Researcher: The target is a THAP-type domain-containing protein from Heteroconchia, possibly just one domain of it.

Target sequence: MINTCWVNGCTNRADDSVKRSFYTIPVVRKFEGEQTKTLSEERRRTWLANINRRDVPSKHSKICSDHFIQGKPADLYNRSHPDWAPTLKLCDISGPLKSKKMKTKETDMEKY

Starting minibinder: MSEFFDQIRRFLEQSGPEEAKEYLEYRMEQIKNGQDADYAGYSANEKREVIRMYERYLELIEELAA

In silico complex, binder last:
Amino acid sequence: MINTCWVNGCTNRADDSVKRSFYTIPVVRKFEGEQTKTLSEERRRTWLANINRRDVPSKHSKICSDHFIQGKPADLYNRSHPDWAPTLKLCDISGPLKSKKMKTKETDMEKY
Amino acid sequence: MSEFFDQIRRFLEQSGPEEAKEYLEYRMEQIKNGQDADYAGYSANEKREVIRMYERYLELIEELAA
């Protein structure tokens, strides 16, 4: 089965001519002690919040390397690393703010 | 290695052997395919060592469940 990226608006596929890595959404590591369980819960929640989809992931949902600064997730215990969760090229589903789809025709509005 | 055996005990107490086996097999498959997010930064040799560790977990779970 061809892996496709689960990020909204991302069309990257594993069979593209550009080679990319695809990563599953990190599991809750509940069998490795309370510290690891709590931290992995936070990391999974952070990933899902950043990706900001309305549906739930499956165990086969993947996030491609384009969404990470160094092209891969950081280690679980490196919580301060910017690649602890995906951050690049994410679709922003802002509420009533017009900027997400706004053309910038109303210059004064865009400045706000 | 008391931390290691504590982890095995948690597998068996919290989920039973079937769920623990499914978790370990899923994680190993993702590591082998280069898709596990937690081990993405590991070298190929380090990933092999993690897989060997998980295989040992599976062996012990089957042994203790027998």

Modeller: All the structures and binding effects here come from computation, not measurement.

Researcher: Is the variant with glutamine in place of Asp36, in a binder loop, going to bind worse?

Modeller: Yes, far worse, by prediction. Both side chains only graze the target's Tyr23 and Thr24, so the contacts don't explain the loss. Aspartate often helps shape a loop, and it may do so here.

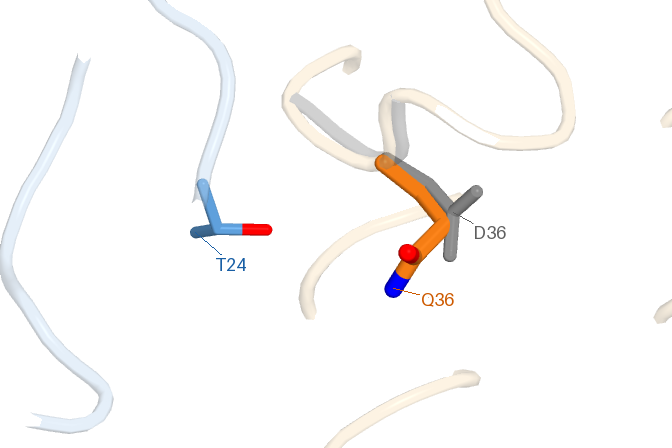
Glutamine in place of Asp36 near the target's Thr24, with the old side chain gray, the new one orange and the target blue. Each close-up shows one of several predicted models, with close polar atoms joined by dashes; some don't hold up in repeat predictions, and the text doesn't count them.

Researcher: With tyrosine in place of Asp38, in the same loop, how does binding compare?

Modeller: It is predicted to be comparable. The binder gives up a salt bridge to the target's Arg29, but the ring lies against Pro26, Val27, Arg29, Ser40 and Leu76 and hydrogen-bonds to the Val27 backbone. Packing seems to make up for the lost charge pair. The starting design remains the reference, the best so far.

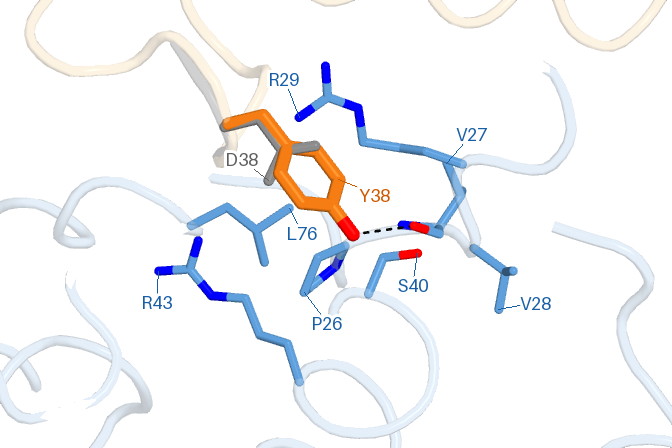
Tyrosine in place of Asp38, with target residues including Pro26, Val27, Arg29 and Leu76.

Researcher: Should tyrosine in place of Arg27 in the second helix, plus isoleucine in place of loop residue Gly34, keep, gain or lose binding?

Modeller: It is likely to lose a great deal. Arg27 rests on the target's Val27, near the like-charged Arg29, while Gly34 skims the target's Phe22 and Tyr23. The variant has no reliable pose, so its contacts are unknown, and neither change can be singled out.

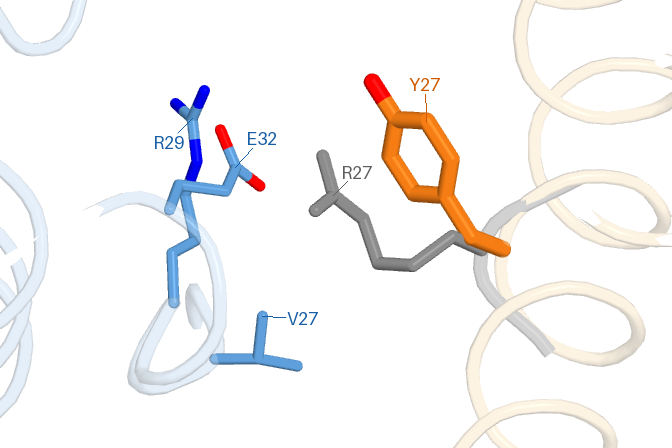
Tyrosine in place of Arg27, laid onto the earlier design's pose, with the target's Val27, Arg29 and Glu32.

Researcher: Is asparagine in place of the binder's Asp38 an upgrade?

Modeller: No, a predicted downgrade. Asparagine still touches the target's Arg29 but cannot form the salt bridge, and the binder's Ala40 loses the target's Pro73. Unlike tyrosine, it offers little extra surface, which may be why losing the charge costs it more.

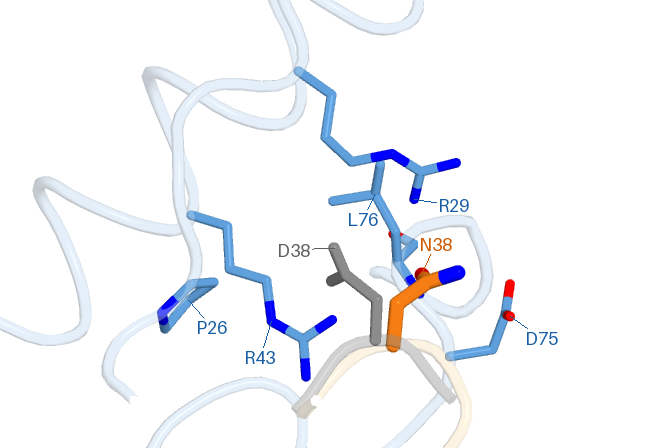
Asparagine in place of Asp38, with target residues including Arg29 and Arg43.

Researcher: Will arginine in place of Tyr54, in the binder's third helix, weaken binding?

Modeller: Yes, it is expected to. Tyrosine only brushes the target's Glu32. Arginine forms a salt bridge with it, but also comes close to the target's Arg29, and that repulsion may outweigh the new pairing.

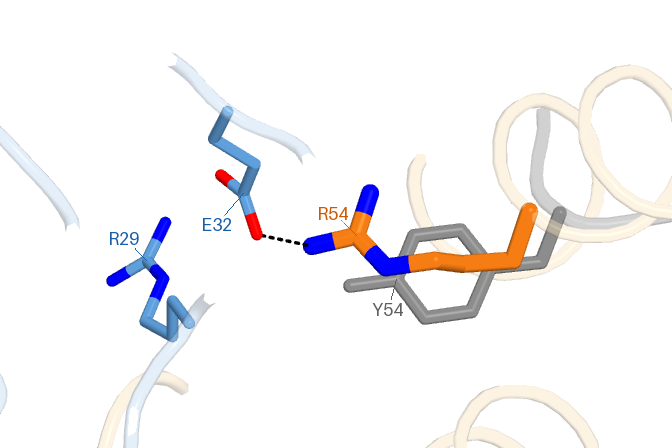
Arginine in place of Tyr54, with the target's Arg29 and Glu32.

Researcher: How does methionine in place of Gln35, in the binder's loop, compare with the reference?

Modeller: Predicted binding is about the same. Both pack against the target's Phe22 and Lys62 and hydrogen-bond to Thr24 through their backbone. The side-chain amide therefore looks dispensable. The reference stays.

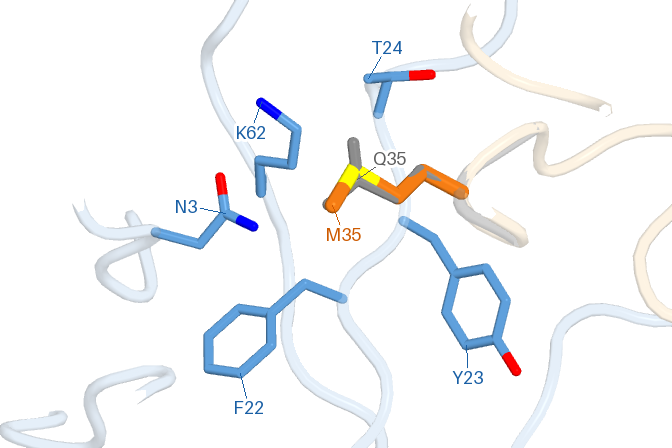
Methionine in place of Gln35, with target residues including Phe22, Thr24 and Lys62.

Researcher: What is expected of proline in place of loop residue Ala37, together with glutamine in place of Tyr57 in the third helix?

Modeller: A likely gain, and both go into the new reference. Proline retains alanine's contacts with the target's Pro26, Trp47 and Pro73, adds Thr24, and makes a backbone hydrogen bond to Arg43. Its ring may fill this largely nonpolar site while stiffening the loop. Gln57 just reaches the target's Phe31, where tyrosine had no lasting contact. Since the changes come together, neither can take the credit alone.

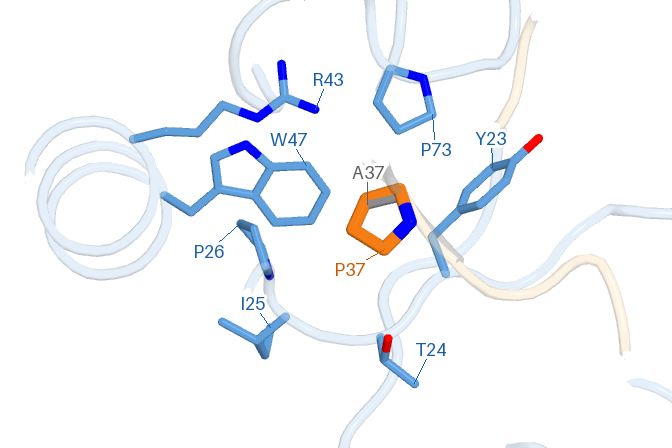
Proline in place of Ala37, with target residues including Pro26, Arg43, Trp47 and Pro73.

Researcher: Is phenylalanine in place of Tyr26, in the binder's second helix, an upgrade?

Modeller: Yes, a predicted upgrade, and it is carried forward. Removing the hydroxyl costs a hydrogen bond to the backbone of the target's Lys59, but the ring stays against Val27 and Lys59 and now meets Thr24. Nonpolar packing appears to matter more here. The gain comes even though the binder's Asp38 loses a salt bridge to the target's Arg43.

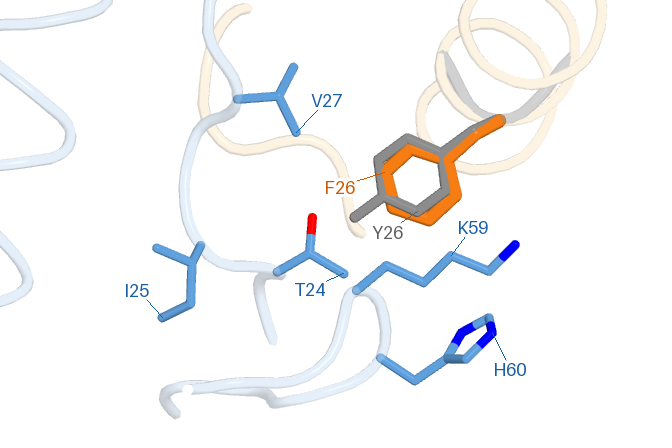
Phenylalanine in place of Tyr26, with target residues including Thr24, Val27 and Lys59.

Researcher: Does tyrosine in place of Gln7, in the first helix, make binding worse?

Modeller: Yes, much worse in the prediction. In the reference, glutamine hydrogen-bonds to the target's Glu34 and to the backbone of Glu32 and Gly33. Tyrosine packs along that loop and bonds to the Lys30 backbone instead, while the binder's Glu3 and Phe4 lose contacts. An amide both donates and accepts hydrogen bonds, which probably suits this exposed backbone better than a bulky ring.

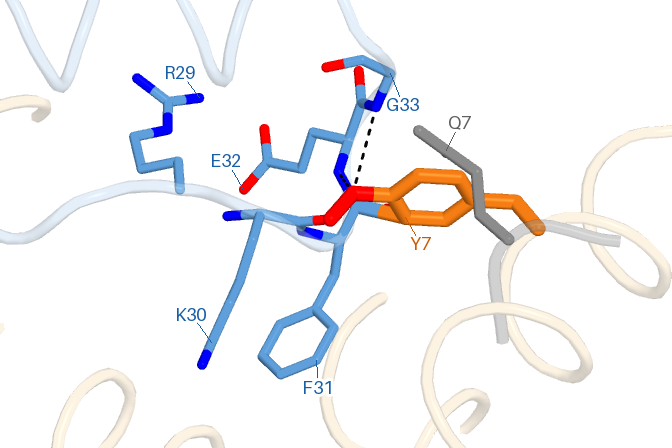
Tyrosine in place of Gln7, the old binder laid onto the new pose, with the target's Arg29 to Gly33.

Researcher: With alanine in place of Asn45, in the third helix, how does the binder compare?

Modeller: It should bind comparably. Neither residue makes a persistent contact with the target, which fits the lack of effect. The change is not kept.

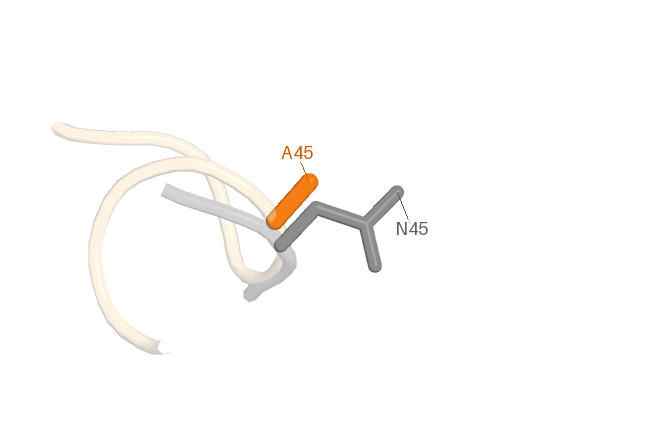
Alanine in place of Asn45, with no target residue near enough to draw.

Researcher: Is valine in place of Ile8, in the first helix, likely to keep, gain or lose binding?

Modeller: Likely to lose it. Isoleucine packs against the target's Phe31, and valine, one carbon smaller, no longer does. The binder's Glu3, Phe4 and Gln7 also shed contacts, suggesting a looser first helix, though Arg27 and Asp38 gain some.

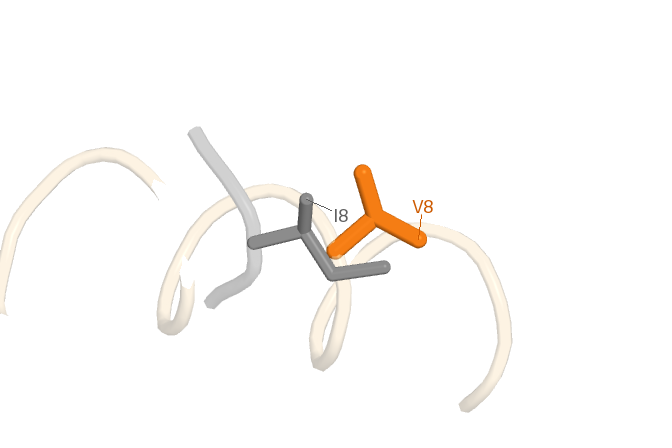
Valine in place of Ile8, the old binder laid onto the new pose, with no target residue near enough to draw.

Researcher: Is aspartate in place of Glu22, in the second helix, an upgrade?

Modeller: No, a large predicted downgrade. Glutamate forms a salt bridge with the target's Lys59, whereas aspartate has no stable contact, apparently falling short despite having the same charge. It is also less suited to helices, and the binder's Glu3 and Phe4 lose contacts too.

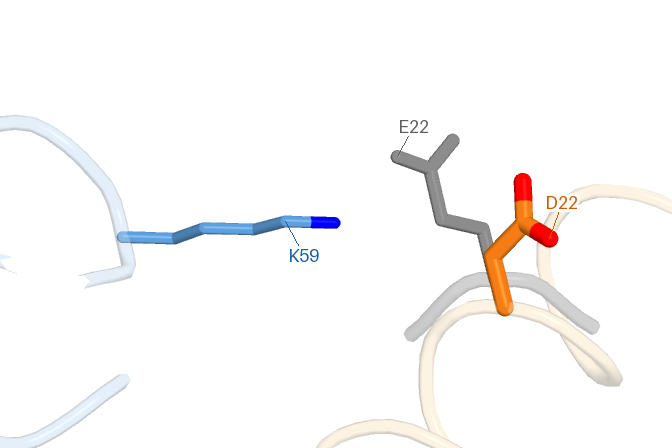
Aspartate in place of Glu22, with the target's Lys59.

Researcher: Is the variant with methionine in place of the binder's Arg27 going to bind worse?

Modeller: No, it is predicted to bind better, and it becomes the reference. Arginine puts a positive charge beside the target's Arg29. Methionine packs against both Arg29 and Val27, plausibly trading repulsion for a snug fit. Its flexibility may matter too, given the poor showing of the pair that included tyrosine here. The binder's Phe4 and Gln7 gain contacts, while its Tyr23, Tyr39 and Tyr42 each lose one.

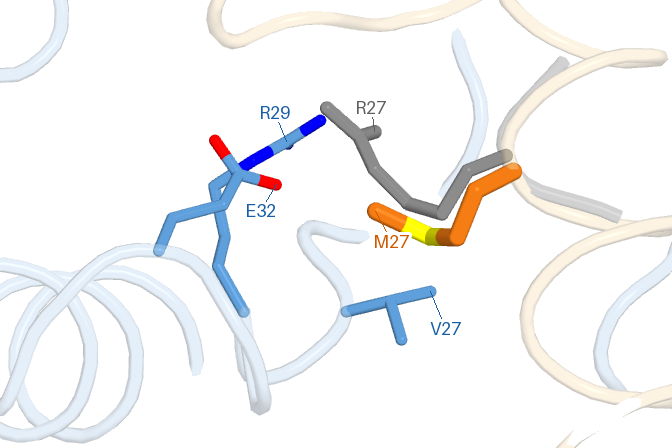
Methionine in place of Arg27, with the target's Val27, Arg29 and Glu32.

Researcher: How does glutamine in place of the binder's Tyr23, in the second helix, compare?

Modeller: Its computed binding is far worse. Tyrosine hydrogen-bonds to the backbone of the target's Val28 and Lys30 and packs against Lys30 and Phe31. Glutamine keeps the Val28 bond and touches Phe31 but loses Lys30 altogether, and the binder's Glu3 and Phe4 lose contacts. The ring may be needed both to pack and to position the hydroxyl.

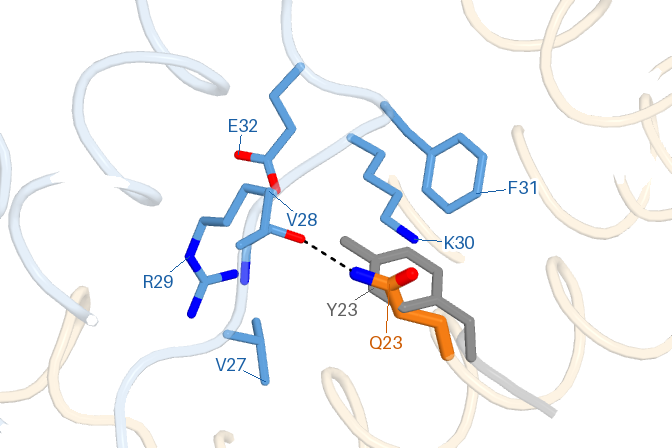
Glutamine in place of Tyr23, with the target's Val27 to Glu32.

Researcher: Should lysine in place of both Tyr42, in the loop, and Gln57, in the third helix, keep, gain or lose binding?

Modeller: A heavy loss is likely. Lys42 forms a salt bridge with the target's Asp75, which tyrosine hardly reaches. Lys57 rests on the target's Phe31 but lacks the hydrogen bond that Gln57 makes to its backbone in the reference, and the binder's Glu3 loses contacts. The missing bond may contribute, but the two changes cannot be separated.

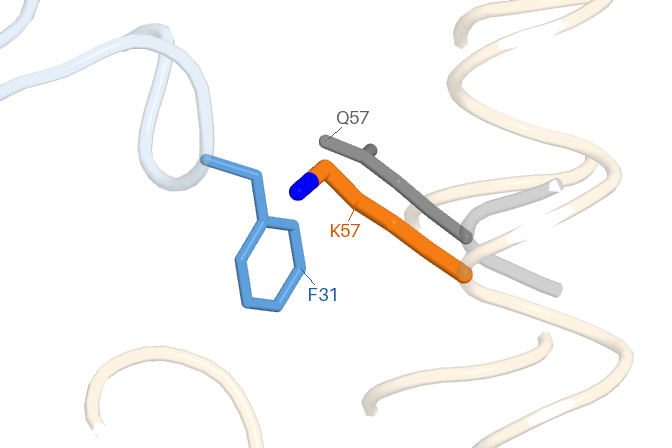
Lysine in place of Gln57, with the target's Phe31.

Researcher: Is phenylalanine in place of the binder's Tyr23, with serine in place of loop residue Gly41, an upgrade?

Modeller: No, a steep predicted downgrade. Phenylalanine packs against the target's Arg29 and Phe31 but cannot make tyrosine's two backbone hydrogen bonds. Serine, like glycine, only skims the target around Lys72 and Asp75. Losing the hydroxyl is a plausible cause, though serine could also disturb the binder's loop.

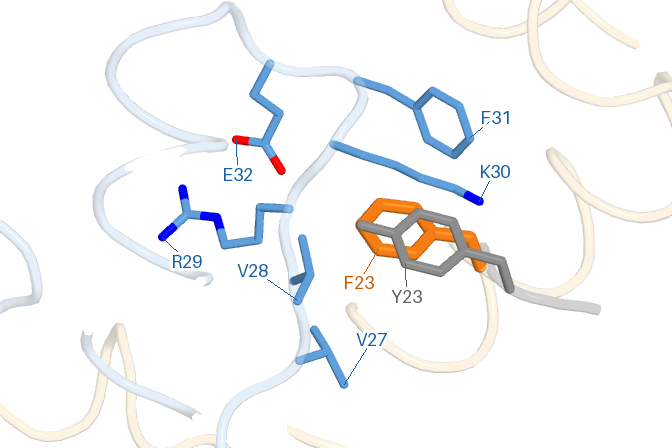
Phenylalanine in place of Tyr23, with the target's Val27 to Glu32.

Researcher: Which design is best overall?

Modeller: The one carrying Phe26, Met27, Pro37 and Gln57, which is predicted to bind far better than the start.

Final sequence: MSEFFDQIRRFLEQSGPEEAKEYLEFMMEQIKNGQDPDYAGYSANEKREVIRMYERQLELIEELAA

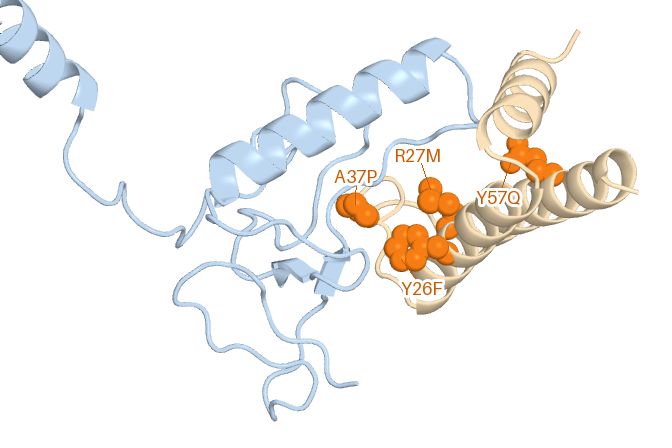
The final complex, with the target pale blue, the binder pale orange and the changed side chains as orange spheres.

Researcher: What does this target want from a binder?

Modeller: The predictions favor a close grip on the target's loop from Val27 to Glu34. Its Phe31 takes nonpolar packing from the binder's Phe4, Ile8, Phe11 and Leu24, while its exposed backbone takes hydrogen bonds from the binder's Gln7, Tyr23 and Gln57. Around the target's Val27, they favor nonpolar side chains, phenylalanine at binder position 26 and methionine at 27.

In the binder's loop, the favored design has position 35 pairing its backbone with the target's Thr24, and Pro37 against the target's Pro26, Trp47 and Pro73. Aspartates at binder positions 36 and 38 both pair with the target's Arg29 in the final model, although tyrosine is tolerated at 38.

The predictions argue against positive charge near the target's Arg29, shorter side chains at binder positions 8 and 22, and replacing Gln7, Tyr23 or Asp36. They also caution that a new salt bridge alone does not ensure a gain.